The target is a lipocalin/cytosolic fatty-acid binding domain-containing protein from Manduca sexta.

Target sequence: MAFLGKEYKLVKHENYDEFLKSLGLPNERVQEMLKNDETEKLVKNGDTYTFYYNSPSDKREVTFTPGLEFVEFVEEGEPIKSTYTIDGNTVHQVSSGSDRVANFTREYDGDNLVVTMTCDKWDGVARAYYKA

Starting nanobody, numbered sequentially along the chain: QVQLQESGGGLVQAGGSLRLSCAASGNVSSIKVTGWYRQAPGKERELVAGISSSGITYYADSVKGRFTISRDNAKNTVYLQMNSLKPEDTAVYYCAVDVKRKTLDLLAIDYWGQGTQVTVSS

All structures and binding outcomes here are computed predictions, and none comes from an experiment.

With the starting nanobody as the reference, what does the replacement K100R in CDR3 do?

Result: The candidate is predicted to bind about as well, so the reference stays. Neither lysine nor arginine keeps a steady contact with the target here, and the positive charge is conserved.

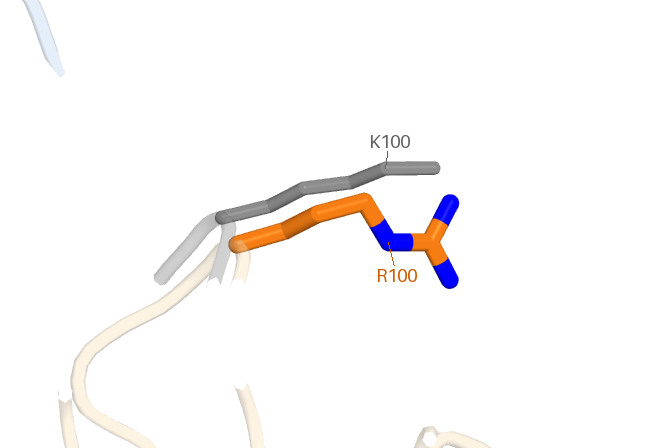
K100R is shown with no target residue near enough to draw; close-ups use gray for the old side chain, orange for the new and blue for target residues. These views use one predicted model apiece and draw its polar contacts as dashes; the discussion ignores those that don't recur across predictions.

How does I51M, in CDR2, compare with the reference?

Result: Predicted binding is essentially unchanged, and I51 is retained. Both hydrophobic side chains only graze target F73, which probably leaves their difference in shape little to act on.

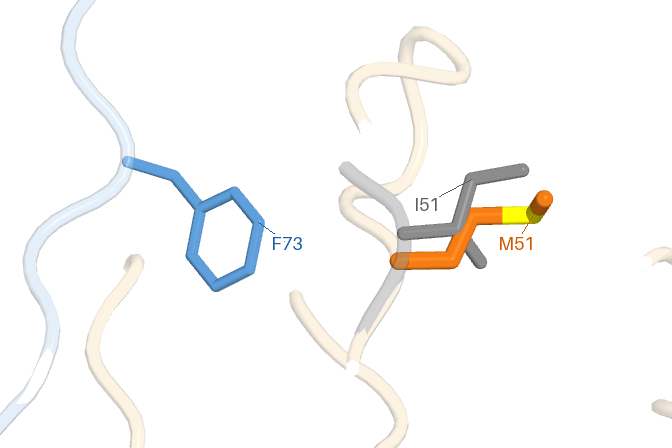
I51M is shown with target F73.

What happens when S52L+T103I alters CDR2 and CDR3 together?

Result: This candidate is predicted to bind far worse and is dropped. In the reference, binder S52 rests against target F73, and binder T103 against target F70 and E72. The candidate cannot be placed reliably on the target. Larger hydrophobic side chains may crowd these sites, but neither replacement can be blamed individually.

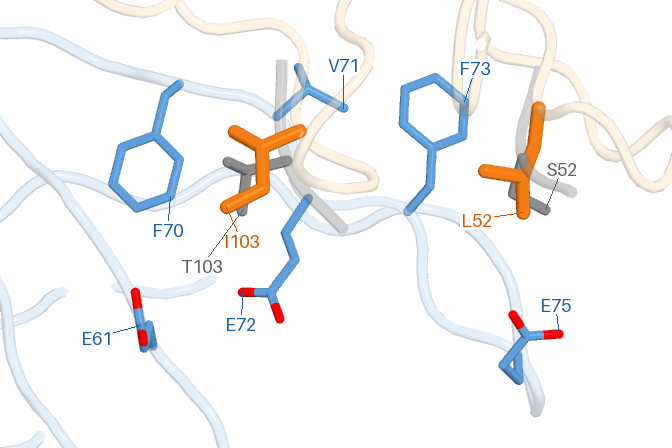
S52L+T103I is shown with target E61, F70, V71, E72, F73 and E75.

What is the effect of D105I, which trades an acidic CDR3 side chain for a hydrophobic one?

Result: The nanobody is predicted to bind far worse, so D105 stays. The aspartate lies against target F70, whereas the isoleucine version yields no dependable binding arrangement. Although a phenylalanine neighbour might seem to invite a hydrophobic partner, this position appears to need a polar one.

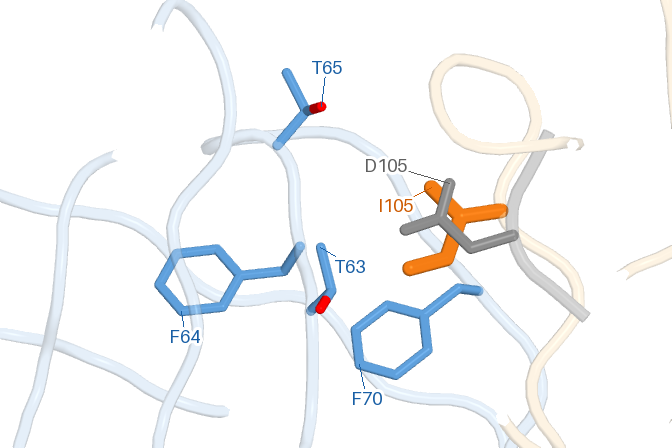
D105I is shown with target T63, F64, T65 and F70.

How does the design respond to L104F, an aromatic replacement in CDR3?

Result: It is predicted to bind much worse, and the leucine is kept. Binder L104 forms a backbone-to-backbone hydrogen bond with target V71 and leans on target F73. With phenylalanine, the modelled complex becomes uncertain. Backbone pairing restricts where a side chain can point, so the larger ring may have nowhere to fit.

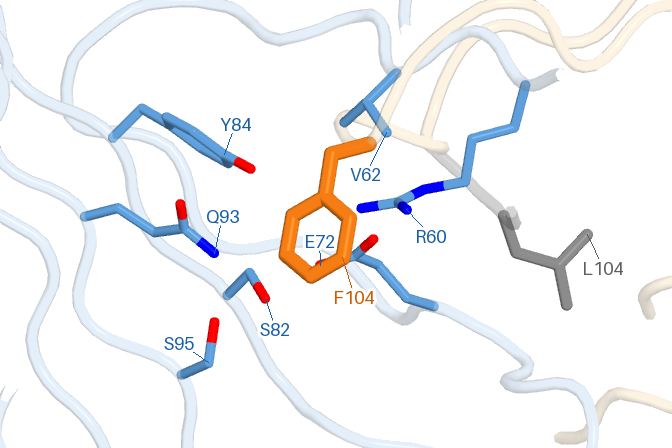
L104F is overlaid on the reference pose, with target R60, V62, E72, S82, Y84, Q93 and S95.

What does K102Y, also in CDR3, change?

Result: Predicted binding stays about level, and the reference stands. Lysine and tyrosine both lie against target F73 and make the same main-chain hydrogen bond with it. That bond needs no particular side chain, which may explain the tolerance.

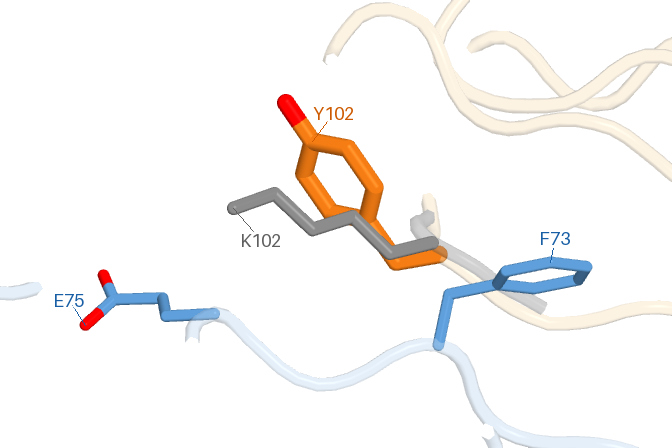
K102Y is shown with target F73 and E75.

How does Y58F+L104Y, spanning CDR2 and CDR3, fare?

Result: The pair is predicted to bind far worse and is set aside. Binder Y58 normally covers target V71, F73, P79 and K81, while binder L104 pairs with the backbone of target V71. No trustworthy pose emerges for the candidate. Given L104F, a ring at position 104 could be enough to explain the loss, so the value of the Y58 hydroxyl remains unknown.

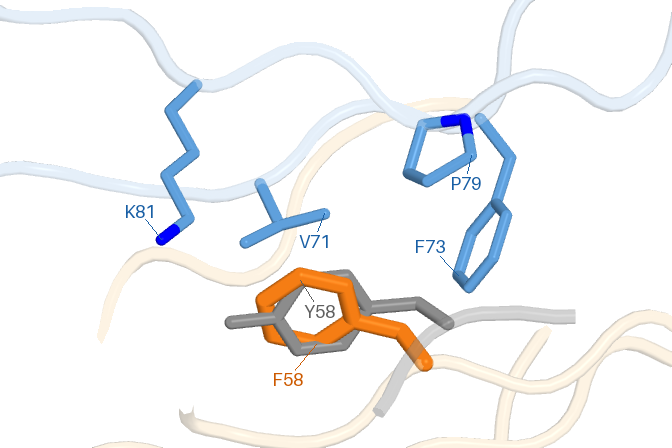
Y58F is shown with target V71, F73, P79 and K81.

What follows from placing two aromatic residues in CDR2 with S52Y+T57F?

Result: Far worse binding is predicted, and neither replacement is kept. In the reference, binder S52 sits against target F73, and binder T57 only brushes target F73 and P79. The candidate's placement is too uncertain to read contacts from. Both candidates that enlarge residue 52 fare badly, suggesting limited room, though each carries a second change.

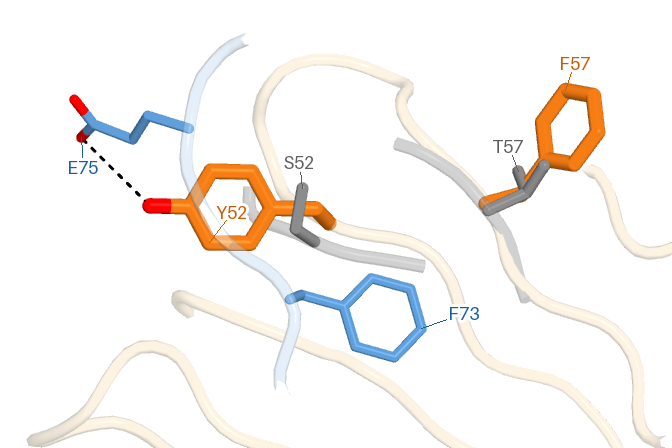
S52Y+T57F is shown with target F73 and E75.

What happens when L107N puts a polar amide in place of a CDR3 leucine?

Result: The candidate is predicted to bind far better and becomes the reference. Leucine simply rests against target T65, whereas asparagine forms a hydrogen bond with it. Giving this polar loop residue a polar partner, similar in size to leucine, is the likely source of the gain. The improvement comes even though binder K102 no longer packs against target F73.

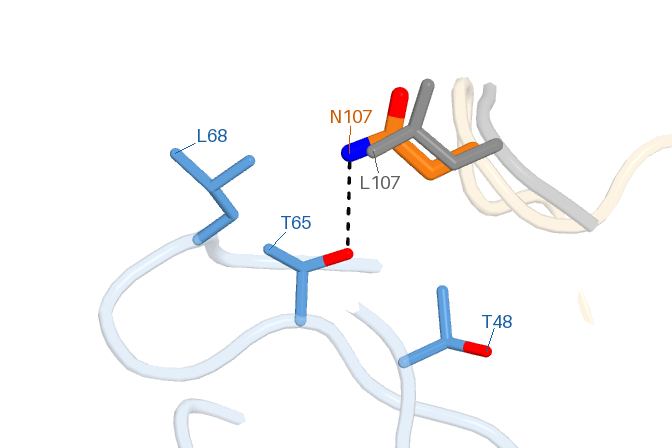
L107N is shown with target T48, T65 and L68.

With N107 in place, how does K100R+T103S in CDR3 compare?

Result: It is predicted to bind better, and both replacements enter the reference. Binder R100 settles against target E61, which the lysine scarcely reaches. Binder S103 keeps the threonine's contacts with target F70 and E72 despite lacking its methyl group, and binder R101 gains a hydrogen bond to target T63. K100R alone is neutral in the starting design, but the background now differs, so the credit cannot be assigned to either change.

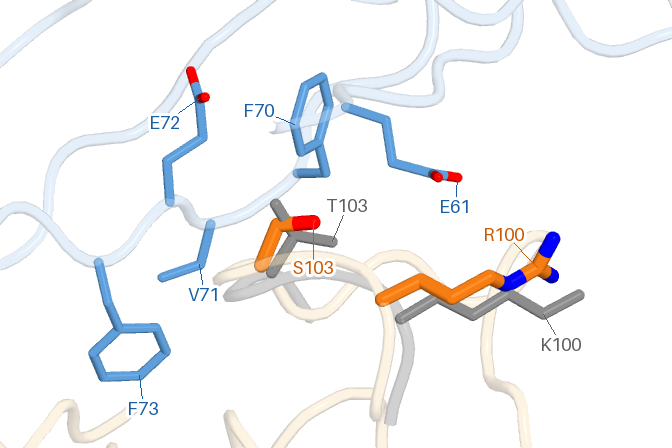
K100R+T103S is shown with target E61, F70, V71, E72 and F73.

What does T57I do in CDR2?

Result: The candidate is predicted to bind much like the reference, which keeps T57. Either side chain merely skims target F73 and P79, so exchanging a hydroxyl for more hydrocarbon seems to matter little at this edge of the interface.

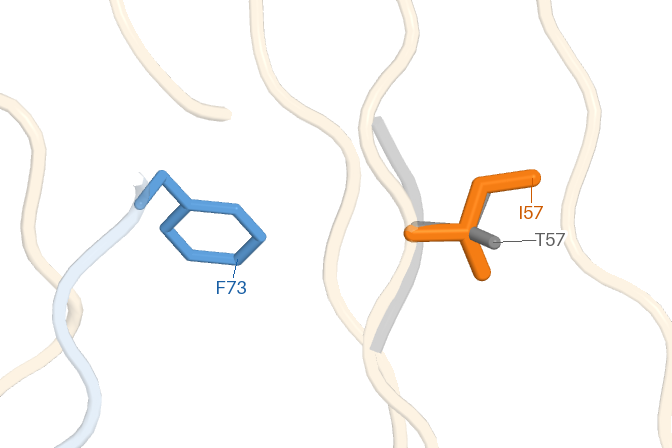
T57I is shown with target F73.

How does V33T+D105Y, in CDR1 and CDR3, affect the design?

Result: The design is predicted to bind far worse, and the pair is discarded. The nanobody shifts on the target. Where binder V33 rests on target F73, T33 also hydrogen-bonds to that residue's backbone and touches target V74 and E75. Binder residue 105 leaves target F70 for L23, I80 and S95, with a backbone hydrogen bond to target Q93.

Meanwhile, binder R101 loses its hold on target T63, and binder N107 its hydrogen bond to target T65. The new contacts apparently fail to make up for these. D105I makes the tyrosine a plausible cause, but V33T is not tested alone.

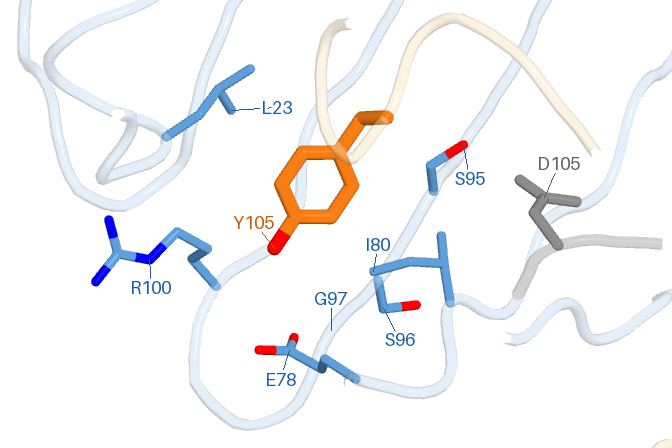
D105Y is shown with the reference overlaid on the candidate's pose, among target residues including L23, E78, I80 and S95.

What is the effect of K102R, which keeps a positive charge in CDR3?

Result: No real change in binding is predicted, so K102 remains. In the current reference, this lysine forms a salt bridge with target E75. Arginine gives that up and lies against target F73, while preserving the backbone hydrogen bond to it. As with K102Y, the main chain seems to matter more than the side chain.

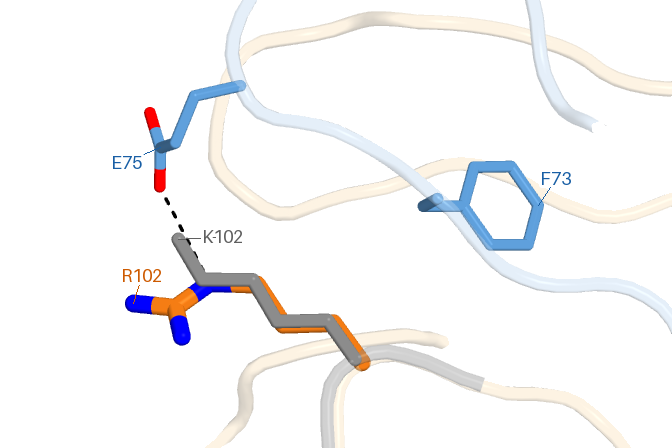
K102R is shown with target F73 and E75.

How does D105N, which turns a CDR3 acid into its amide, compare with the reference?

Result: This candidate is predicted to bind better and takes over as the reference. Asparagine stays against target F70 and adds a hydrogen bond to the backbone of target T63. It has nearly the shape of aspartate but can donate a hydrogen bond, which probably explains the gain. Isoleucine and tyrosine offer no such compact polar group.

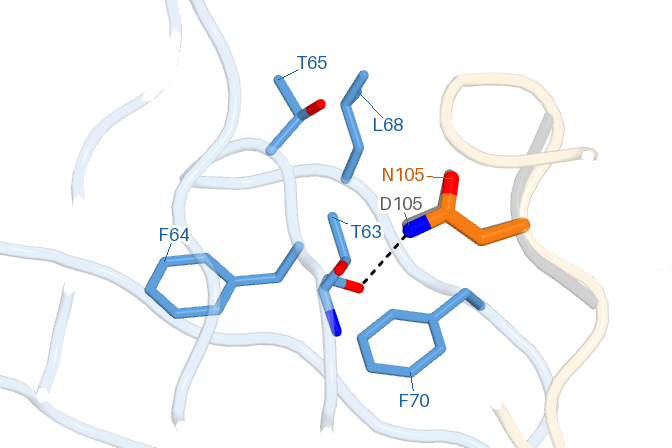
D105N is shown with target T63, F64, T65, L68 and F70.

What does Y58R, in CDR2, do?

Result: The nanobody is predicted to bind far worse, and Y58 is retained. Arginine touches the same target residues, V71, F73, P79 and K81, but brings its positive charge close to that of K81. Repulsion, along with the loss of a flat ring over a largely hydrophobic patch, is a likely cause. Binder K102 regains its packing against target F73, evidently without offsetting the loss.

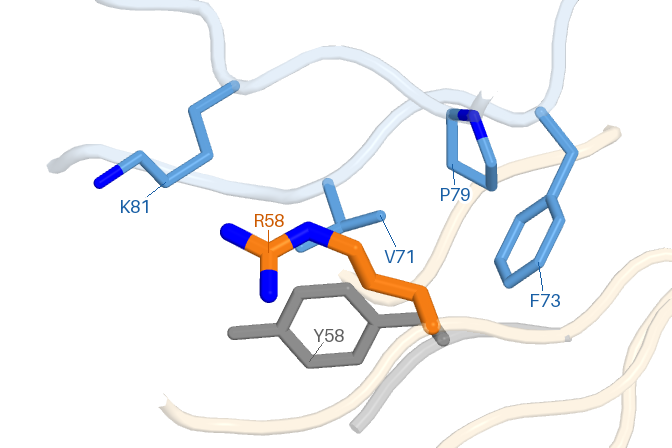
Y58R is shown with target V71, F73, P79 and K81.

The best design overall carries K100R+T103S+D105N+L107N, all in CDR3. It is predicted to bind far better than the starting nanobody, and its interface is modelled with confidence.

Final sequence: QVQLQESGGGLVQAGGSLRLSCAASGNVSSIKVTGWYRQAPGKERELVAGISSSGITYYADSVKGRFTISRDNAKNTVYLQMNSLKPEDTAVYYCAVDVRRKSLNLNAIDYWGQGTQVTVSS

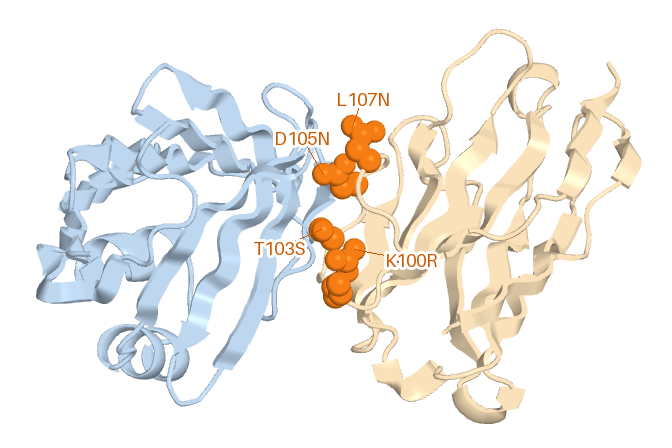
The whole final complex is shown with the target in pale blue, the binder in pale orange and the side chains that differ from the start as orange spheres.

Against this target, the predictions favor a binder that pairs its backbone with the target's and covers the hydrophobic patch alongside. Binder residues 102 and 104 supply main-chain hydrogen bonds to target F73 and V71, while binder V33, L47, S52, I56 and Y58 cover the patch formed by target V71, F73 and P79. Leucine is preferred at 104 and tyrosine at 58, whereas 102 accepts lysine, arginine or tyrosine.

The predicted gains accompany new contacts along target E61, T63 and T65. Compact amides suit binder positions 105 and 107, bonding to the backbone of target T63 and to target T65. Binder R101 forms a salt bridge with target E61 and a hydrogen bond to target T63, and binder R100 and S103 are favored as a pair.

The predictions argue against aromatic rings at binder position 104, hydrophobic bulk at 105 and a positive charge at 58 beside target K81. Less certainly, they also argue against enlarging the binder's serine at 52.